Designing a nanobody against a PemK/MazF family toxin

The target is a type II toxin-antitoxin system PemK/MazF family toxin from Alphaproteobacteria: MTERPAPPLPEPGDLWDYPYLWAWQAERGEEEGRKNRPCAVALAVRKHQGQTEVILLPVTSQQPPAERSCVEVPEIERKRAGLDELIRLWVICDEFNADLPEQSYYFEPHGRLGAFSRSFTKILQSALAKAIRSRRAITINRR

The starting nanobody, numbered sequentially along its chain, is: QVQLQESGGGLVQAGGSLRLSCAASGNTRSLNLMGWYRQAPGKEREFVAAITRGGITFYADSVKGRFTISRDNAKNTVYLQMNSLKPEDTAVYYCASVFGKYWGQGTQVTVSS

Predicted structure:
Amino acid sequence: MTERPAPPLPEPGDLWDYPYLWAWQAERGEEEGRKNRPCAVALAVRKHQGQTEVILLPVTSQQPPAERSCVEVPEIERKRAGLDELIRLWVICDEFNADLPEQSYYFEPHGRLGAFSRSFTKILQSALAKAIRSRRAITINRR
Amino acid sequence: QVQLQESGGGLVQAGGSLRLSCAASGNTRSLNLMGWYRQAPGKEREFVAAITRGGITFYADSVKGRFTISRDNAKNTVYLQMNSLKPEDTAVYYCASVFGKYWGQGTQVTVSS
């Protein structure tokens, strides 16, 4: 049996074709994403024990509702990352998938699509941090 | 379908320590980012700390270096170790699924001078 080459570790700013599982799918008991989609790596934390955790934010061509935390991808970043330049795209920043690329079958060696710039990556990281700090909308629906 | 139950609050002198626990039960599969928020009398609820299932942590600046969030995924339990407590840390502490809809009922932490 030939040994598969180790996939490159995802880095912050990377775009990967990934079977993202939406929060609404997880609430319904689904365990795997229905289709692959571009996902941005917001964070990657490496540990000495050989594990890396990555946080993945989904990219969508459907304009998110106003209450969602998201960042529209500028045309220059769509081009830089190898995404479709002709359509508007948003990165959703108030949910994510987390994964361990050394142990995941979802990070195929050819699944990396490209990367955003460092400055745009910081914008995504800041939007995620803000969404964590300002958690509000879901609490209202509990009443 | 998810219940969050805090424990470990109480009265402690300034400089002391407490460890809060948040036990989750029910359909916990969707509980990725879990966190702690607190609300002091007369103040807005504020973020304290959060942790992913894999151990990436986030902290408010006011607690960095003093508080440590951790989790035991096998027990579906998240912990907040609070050291070097100050009277300003007095609040009701709430466990939450950060991006989900679930909150605990809160546990009182009181830090006396």
């Amino acid at each position: 049996m030939t040994e598969r080459p180790a996939p490159p570790l995802p880095e912050p700013g990377d775009l990967w074709d990934y079977p993202y599982l939406w929060a609404w799918q997880a609430e319904r008991g689904e365990e795997e994403g229905r289709k692959n989609r571009p996902c941005a790596v917001a964070l990657a934390v490496r540990k000495h024990q050989g594990q890396t955790e990555v946080i993945l934010l989904p990219v969508t061509s459907q304009q998110p509702p106003a209450e969602r935390s998201c960042v529209e991808v500028p045309e220059i970043e769509r081009k830089r990352a190898g995404l479709d330049e002709l359509i508007r795209l948003w990165v959703i920043c108030d949910e994510f998938n987390a994964d361990l690329p050394e142990q995941s079958y979802y990070f195929e060696p050819h699944g990396r699509l490209g990367a955003f710039s460092r400055s745009f990556t910081k914008i995504l990281q800041s939007a995620l941090a803000k969404a964590i700090r300002s958690r509000r909308a879901i609490t209202i629906n509990r009443r | 379908q998810v219940q969050l139950q805090e424990s470990g609050g109480g009265l402690v002198q300034a400089g002391g320590s407490l460890r809060l626990s948040c036990a989750a039960s029910g359909n916990t599969r969707s509980l990725n980012l879990m966190g702690w928020y607190r609300q002091a009398p007369g103040k807005e609820r504020e973020f304290v700390a959060a942790i992913t299932r894999g151990g990436i942590t986030f902290y408010a600046d006011s607690v960095k270096g003093r508080f440590t969030i951790s989790r035991d995924n096998a027990k579906n339990t998240v912990y907040l170790q609070m050291n070097s407590l100050k009277p300003e840390d007095t609040a009701v502490y709430y466990c939450a699924s950060v991006f989900g809809k679930y909150w605990g009922q809160g546990t009182q932490v009181t830090v006396s001078s």

All structures and outcomes here come from computation, so they are plausible predictions that no measurement has confirmed.

The first trial makes Val98Ile in the binder's CDR3, and predicted binding is weaker. Val98 has a backbone hydrogen bond to target Arg135, whereas isoleucine only grazes that residue. The nanobody shifts, bringing its Arg45 against target Arg136 and its Trp103 against target Ala137, apparently without making up the loss. The starting sequence remains the working design.

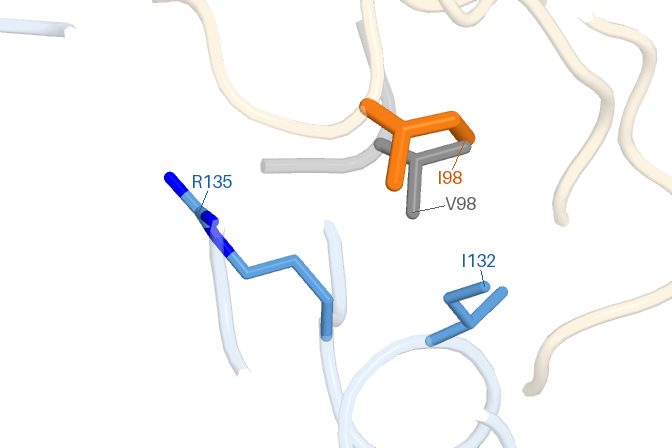
Val98Ile beside target Ile132 and Arg135, with the old side chain in gray, the new one in orange and the target's residues in blue. Here and below, any dashes link polar atoms that lie close in one sampled model; some don't hold up in repeat predictions, and the text doesn't count them.

Trial 2 combines Ile56Thr in CDR2 with Lys101Pro in CDR3, and the pair is predicted to boost binding. Ile56 lies against target Val45, Glu53 and Ile55. Threonine keeps the Val45 contact and hydrogen bonds to target Lys47 and Glu53, charged residues that suit a hydroxyl group. The pose moves, and the backbone of binder Gly55 also reaches Lys47. Position 101 is peripheral with either residue. Both changes are carried forward, though this trial cannot apportion the credit.

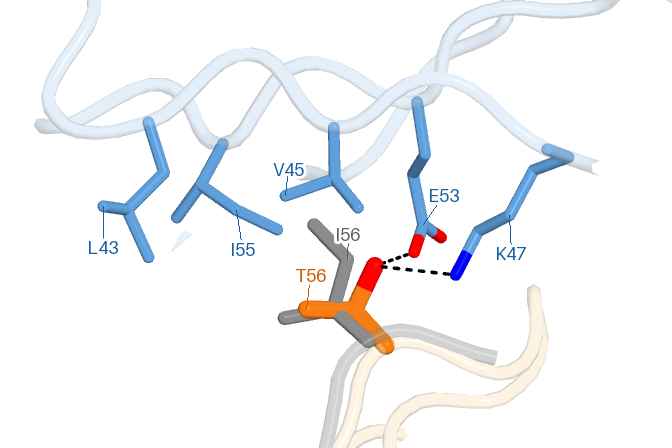
Ile56Thr with target Leu43, Val45, Lys47, Glu53 and Ile55.

With Phe99Ile in CDR3, trial 3 is predicted to bind much more weakly. The phenylalanine ring nestles among target Asp94, Glu95 and Phe96 and against Leu128, Ala131 and Ile132. Isoleucine leaves that patch and merely brushes target Arg135 as the binder moves. The ring seems to anchor the current pose, and it stays.

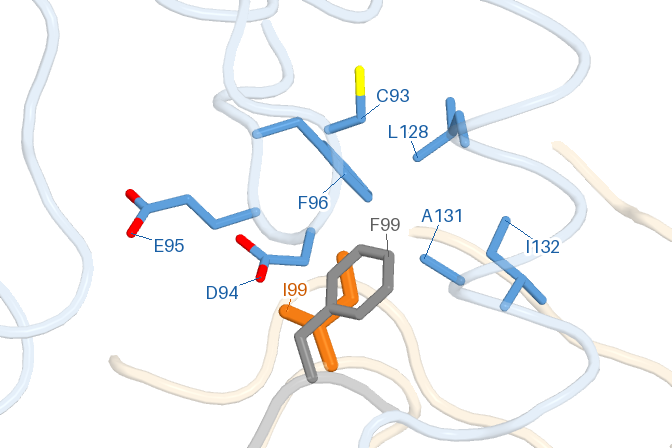
Phe99Ile near target Asp94, Glu95, Phe96, Leu128, Ala131 and Ile132.

Trial 4 makes the reversion Thr56Ile, which lowers predicted affinity. Isoleucine finds hydrophobic company in target Leu43, Val45 and Ile55, but the hydrogen bonds to Lys47 and Glu53 go, as does the one from binder Gly55. Since Pro101 is still present, this shows that threonine helps in its own right, probably through those polar contacts. Thr56 is retained.

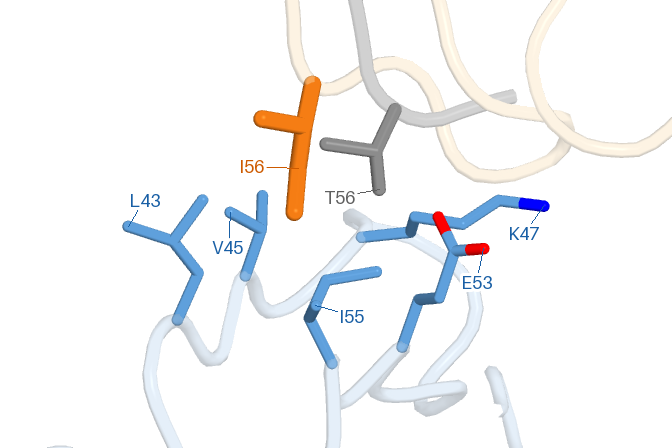
Thr56Ile against target Leu43, Val45, Lys47, Glu53 and Ile55.

In trial 5, Phe58Val in CDR2 leaves predicted binding about the same. Phe58 rests on target Leu43 and Ile132, while the shorter valine makes no lasting contact. The ring therefore appears to contribute little in this pose. With nothing gained, the working design keeps phenylalanine.

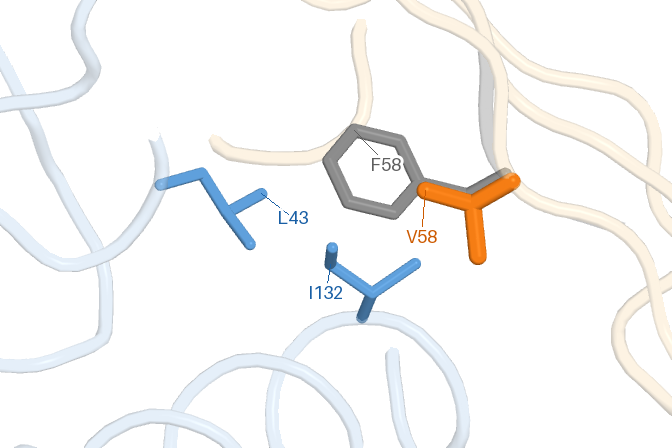
Phe58Val next to target Leu43 and Ile132.

Trial 6 pairs Ser30Ile in CDR1 with Thr56Gly, and predicted binding is far weaker. Ser30 has no consistent partner on the target, while Thr56 engages target Val45, Lys47 and Glu53. The variant cannot be placed reliably, so its contacts are unknown. Glycine removes the hydroxyl and may loosen CDR2, but either change could be responsible, and both are dropped.

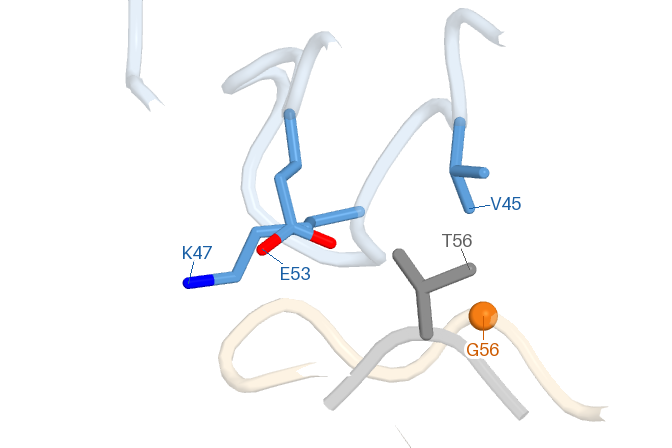
Thr56Gly with target Val45, Lys47 and Glu53.

Ala50Leu in CDR2 and Val98Ala come together in trial 7, which is predicted to bind much worse. In the working design, Ala50 just reaches target Ile132, and Val98 presses on the same residue while its backbone bonds to target Arg136. No dependable arrangement emerges for the variant. Adding bulk on one side of Ile132 and removing it on another might spoil the fit. Neither change is kept.

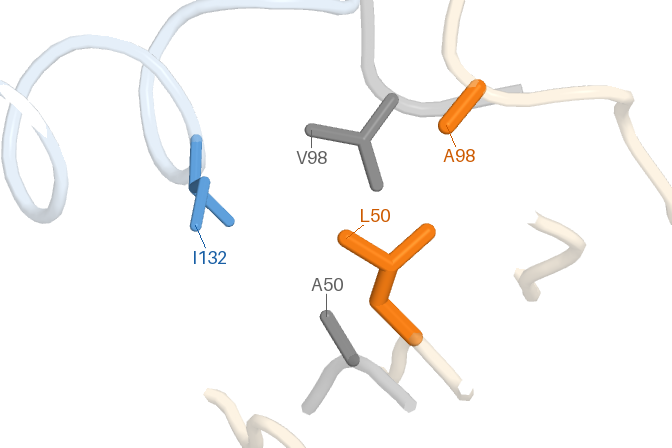
Val98Ala and Ala50Leu around target Ile132.

Trial 8 introduces Asn32Leu in CDR1 and Thr56Val, and predicted affinity is much lower. Asn32 only skims target Phe96 at this stage. Valine has nearly the shape of threonine but lacks a hydroxyl to offer target Lys47 and Glu53. That is a tempting explanation, but the variant's pose is uncertain and Leu32 may share the blame. The working design stands.

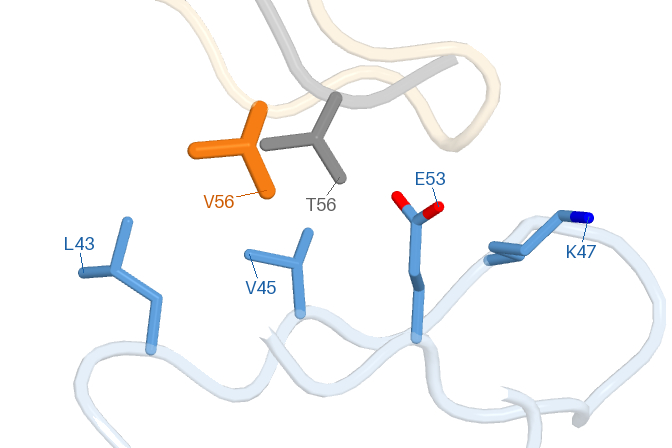
Thr56Val beside target Leu43, Val45, Lys47 and Glu53.

Trial 9 makes Phe99Ser, and the nanobody is predicted to bind more tightly. The ring's broad contact around target Phe96 and Ile132 disappears, and the binder settles into a different pose, where serine hydrogen bonds to the backbone of target Ala137 and touches Ile138. Binder Asn32 now meets target Thr139 and binder Phe58 reaches target Leu128, although Thr56 loses its bond to target Lys47. A small residue may permit a fit that isoleucine, too bulky for this pose and a poor substitute for the ring in the old one, cannot reach. Ser99 joins the working design.

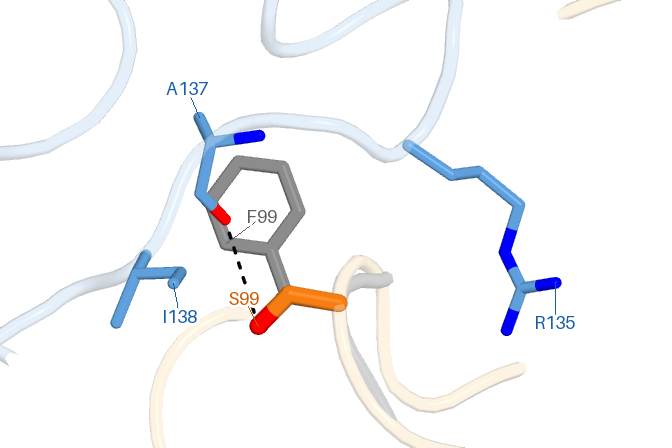
Phe99Ser with target Arg135, Ala137 and Ile138, the old binder superimposed on the new pose.

Ser99Ala, in trial 10, makes no appreciable difference to predicted affinity. Alanine still touches target Ile138 but lacks the hydrogen bond to Ala137. This suggests that small size matters more here than the hydroxyl does. Serine stays in place.

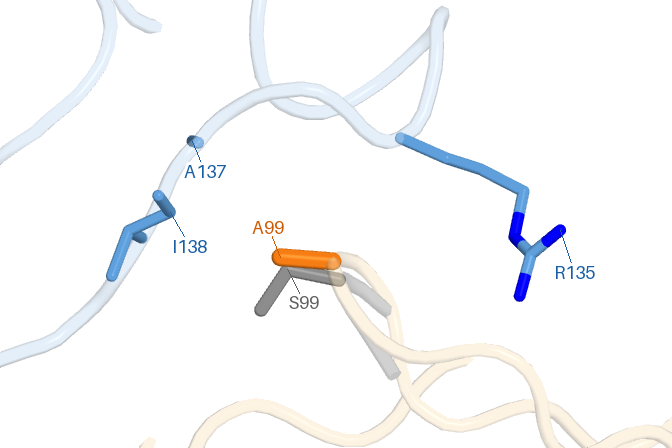
Ser99Ala near target Arg135, Ala137 and Ile138.

Trial 11 combines Asn32Lys with Thr56Ile and is predicted to bind worse. Lysine remains against target Thr139 but loses the hydrogen bond that Asn32 now makes to target Asn141. Ile56 spreads over target Leu43, Val45, Glu53 and Ile55 without bonding to Glu53. Both positions give up polar contacts, so either could account for the decline, and the pair is set aside.

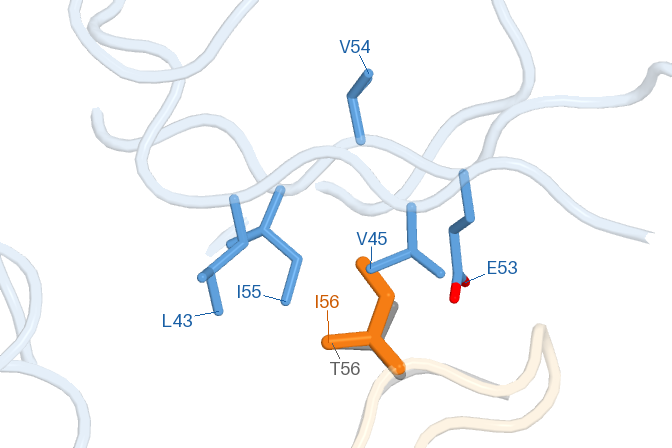
Thr56Ile with target Leu43, Val45, Glu53, Val54 and Ile55.

In trial 12, Thr52Lys in CDR2 and Ser97Leu in CDR3 are predicted to diminish binding sharply. Thr52 hydrogen bonds to target Glu53 and sits against Phe96, while the Ser97 backbone bonds to target Arg135. Lysine could in principle pair with Glu53, but the variant has no trustworthy pose in which to judge that. Crowding by one or both larger side chains is possible, and the smaller residues are retained.

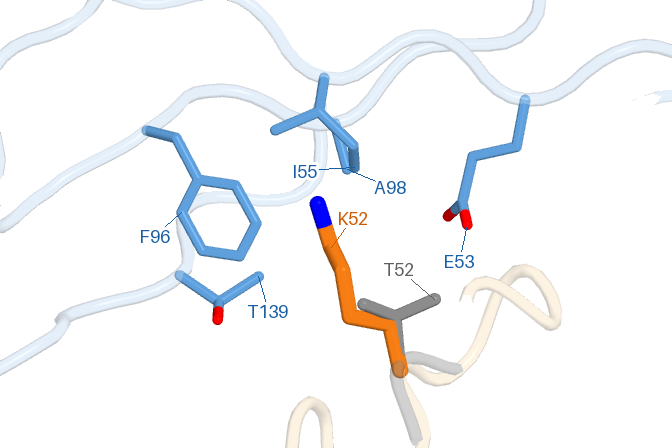
Thr52Lys near target Glu53, Ile55, Phe96, Ala98 and Thr139, the variant superimposed on the earlier design's pose.

Trial 13 makes Phe58Trp, and predicted affinity is higher. Both rings contact target Leu43 and Ile132, but tryptophan meets Ala129 where phenylalanine meets Leu128. The broader indole may better span the gap between the target's strand and helix. Valine's earlier tie with phenylalanine, albeit in another pose, fits the idea that the smaller ring makes little use of this surface. Trp58 is carried forward.

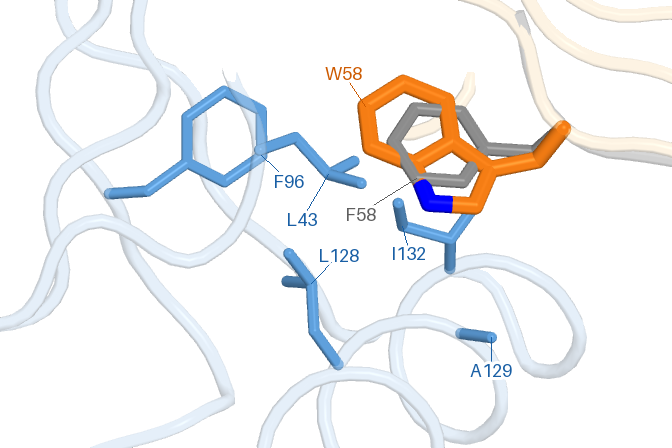
Phe58Trp among target Leu43, Phe96, Leu128, Ala129 and Ile132.

With Leu33Met in CDR1 and Val98Ile, trial 14 gives stronger predicted binding. The flexible methionine keeps leucine's contact with target Ile132 and extends to Phe96, while Ile98 lies against target Ile132 and Arg135 as valine does. In the binder's framework, Tyr37 gains a hydrogen bond to the backbone of target Arg133, and Phe47 leaves Ile132. Val98Ile is unfavorable alone in the starting design, so either the new surroundings accommodate it or Met33 outweighs its cost. Both changes enter the working design.

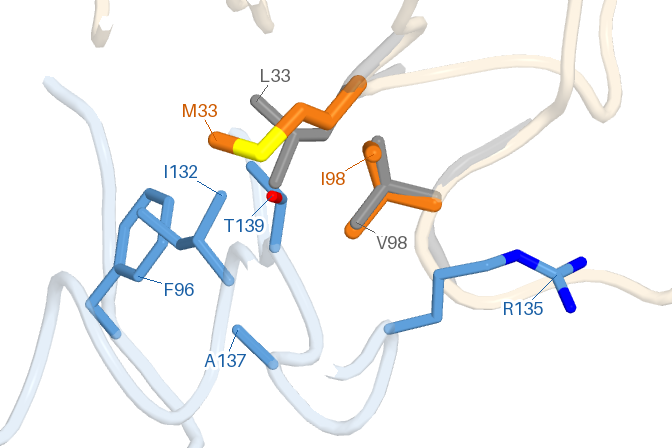
Val98Ile and Leu33Met with target Phe96, Ile132, Arg135, Ala137 and Thr139.

Trial 15 makes the reversion Ser99Phe, and predicted binding is much weaker. The ring adds target Phe96 to serine's contact with Ile138, and binder Phe47 returns to target Ile132. However, binder Asn32 loses its hydrogen bond to target Asn141, and binder Tyr37 loses its bond to the target's Arg133 backbone. Bulk at 99 now seems to disturb polar contacts elsewhere, so serine remains.

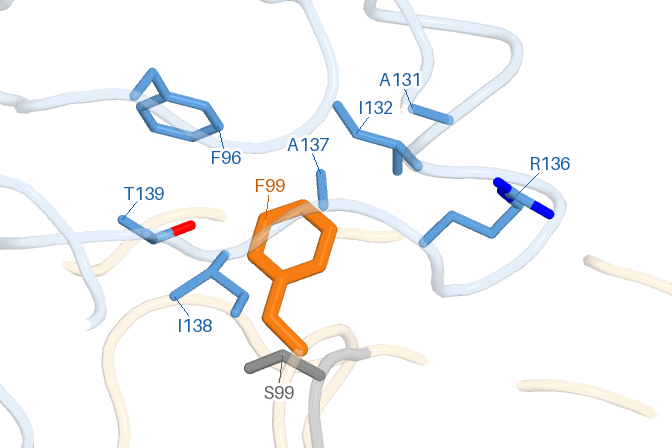
Ser99Phe near target Phe96, Ile132, Ala137, Ile138 and Thr139.

Thr56Ile and Ser97Gln, in trial 16, yield a variant predicted to bind more weakly. Isoleucine again trades hydrogen bonds to target Glu53 for wider nonpolar contact. Gln97 preserves the backbone bond to target Arg135, and binder Ser99 gains one, but binder Thr52 and Ile98 part from target Phe96 and Ile132, respectively. The result agrees with the earlier cost of Thr56Ile alone and leaves glutamine's effect unresolved. Neither is adopted.

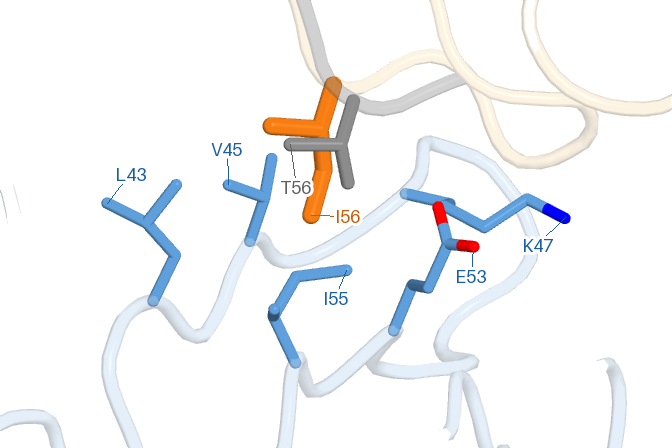
Thr56Ile beside target Leu43, Val45, Lys47, Glu53 and Ile55.

Trial 17 pairs Asn32Phe with Thr56Asn, and predicted affinity is far lower. Asn32 hydrogen bonds to target Asn141 and the backbone of Thr139, whereas phenylalanine can only lean on them. Asn56 still bonds to target Glu53. Elsewhere, binder Tyr37 loses its bond to the target's Ile132 backbone, and binder Thr52 and Ser99 lose touch with target Phe96 and Ile138, respectively. The contacts cast suspicion on the ring at 32 without isolating it, and both changes are discarded.

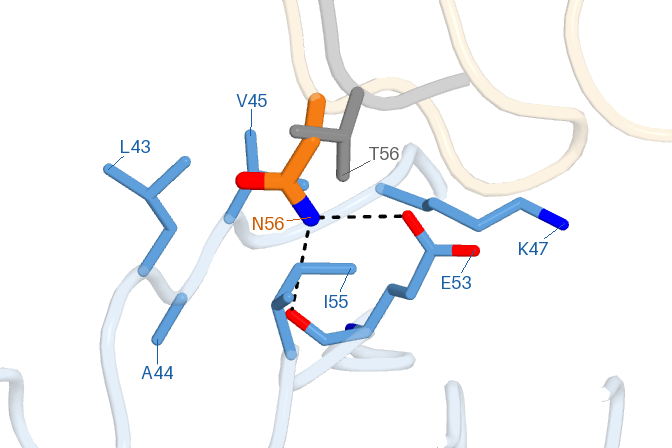
Thr56Asn with target Leu43, Val45, Lys47, Glu53 and Ile55.

Trial 18 pairs Asn32Met with Thr56Asn and is predicted to bind worse than the working design. Methionine touches target Thr139 and Asn141 without asparagine's hydrogen bonds, while Asn56 bonds to both the side chain and backbone of target Glu53. This variant differs from the previous one only at 32, so its milder loss suggests that a flexible chain is easier to accommodate there than a ring. The effect of Asn56 itself remains unknown, and neither change is kept.

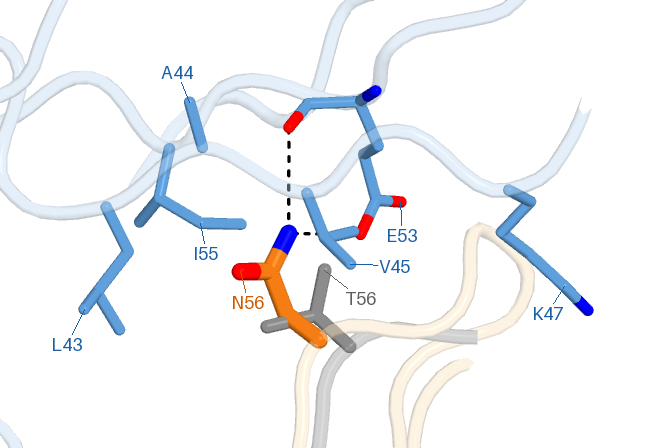
Thr56Asn near target Leu43, Ala44, Val45, Lys47, Glu53 and Ile55.

The best design overall is the one from trial 14, carrying Leu33Met, Ile56Thr, Phe58Trp, Val98Ile, Phe99Ser and Lys101Pro. It is predicted to bind far more tightly than the starting nanobody, and its interface is modelled with confidence.

Its sequence is: QVQLQESGGGLVQAGGSLRLSCAASGNTRSLNMMGWYRQAPGKEREFVAAITRGGTTWYADSVKGRFTISRDNAKNTVYLQMNSLKPEDTAVYYCASISGPYWGQGTQVTVSS

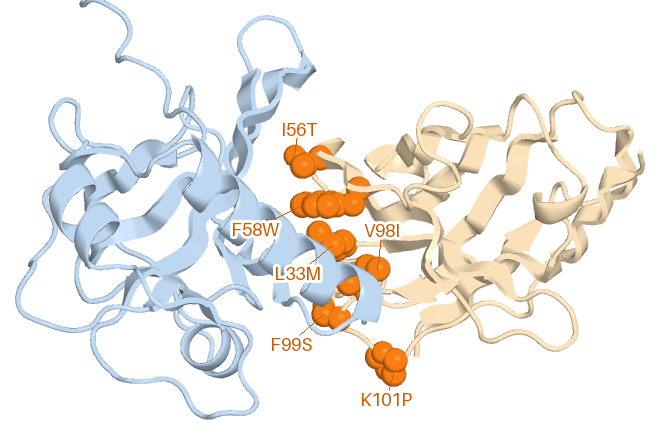
The whole final complex, with the target in pale blue, the binder in pale orange and the side chains that differ from the start as orange spheres.

Against this target, the predictions favor a hydrophobic center flanked by hydrogen bonds. The center is target Ile132, surrounded by binder Met33, Trp58 and Ile98, with Met33 also reaching target Phe96 and Trp58 reaching target Leu43 and Ala129. Tryptophan at 58 has the support of a single change, whereas Met33 and Ile98 are supported only as a pair. Nearby, binder Tyr37 bonds to the backbone of the target helix, and target Arg135 is held by the backbone of binder Ser97 and Gly100 and by the framework rings of Tyr37 and Trp103.

On the flanks, the predictions favor compact polar side chains on the binder: Thr52 and Thr56 facing target Glu53, and Asn32 facing target Thr139 and Asn141. The evidence is firmest at 56, since 32 and 52 are only ever changed alongside another position. Binder position 99 does best when small, with serine and alanine about equal where they are compared. The clearest things to avoid are isoleucine at 56 and a large ring at 99 in the final pose, and the paired changes also caution against replacing Asn32 or enlarging positions 50, 52 and 97. Extra nonpolar contact tends to lower predicted affinity here when it comes at the expense of the flanking hydrogen bonds.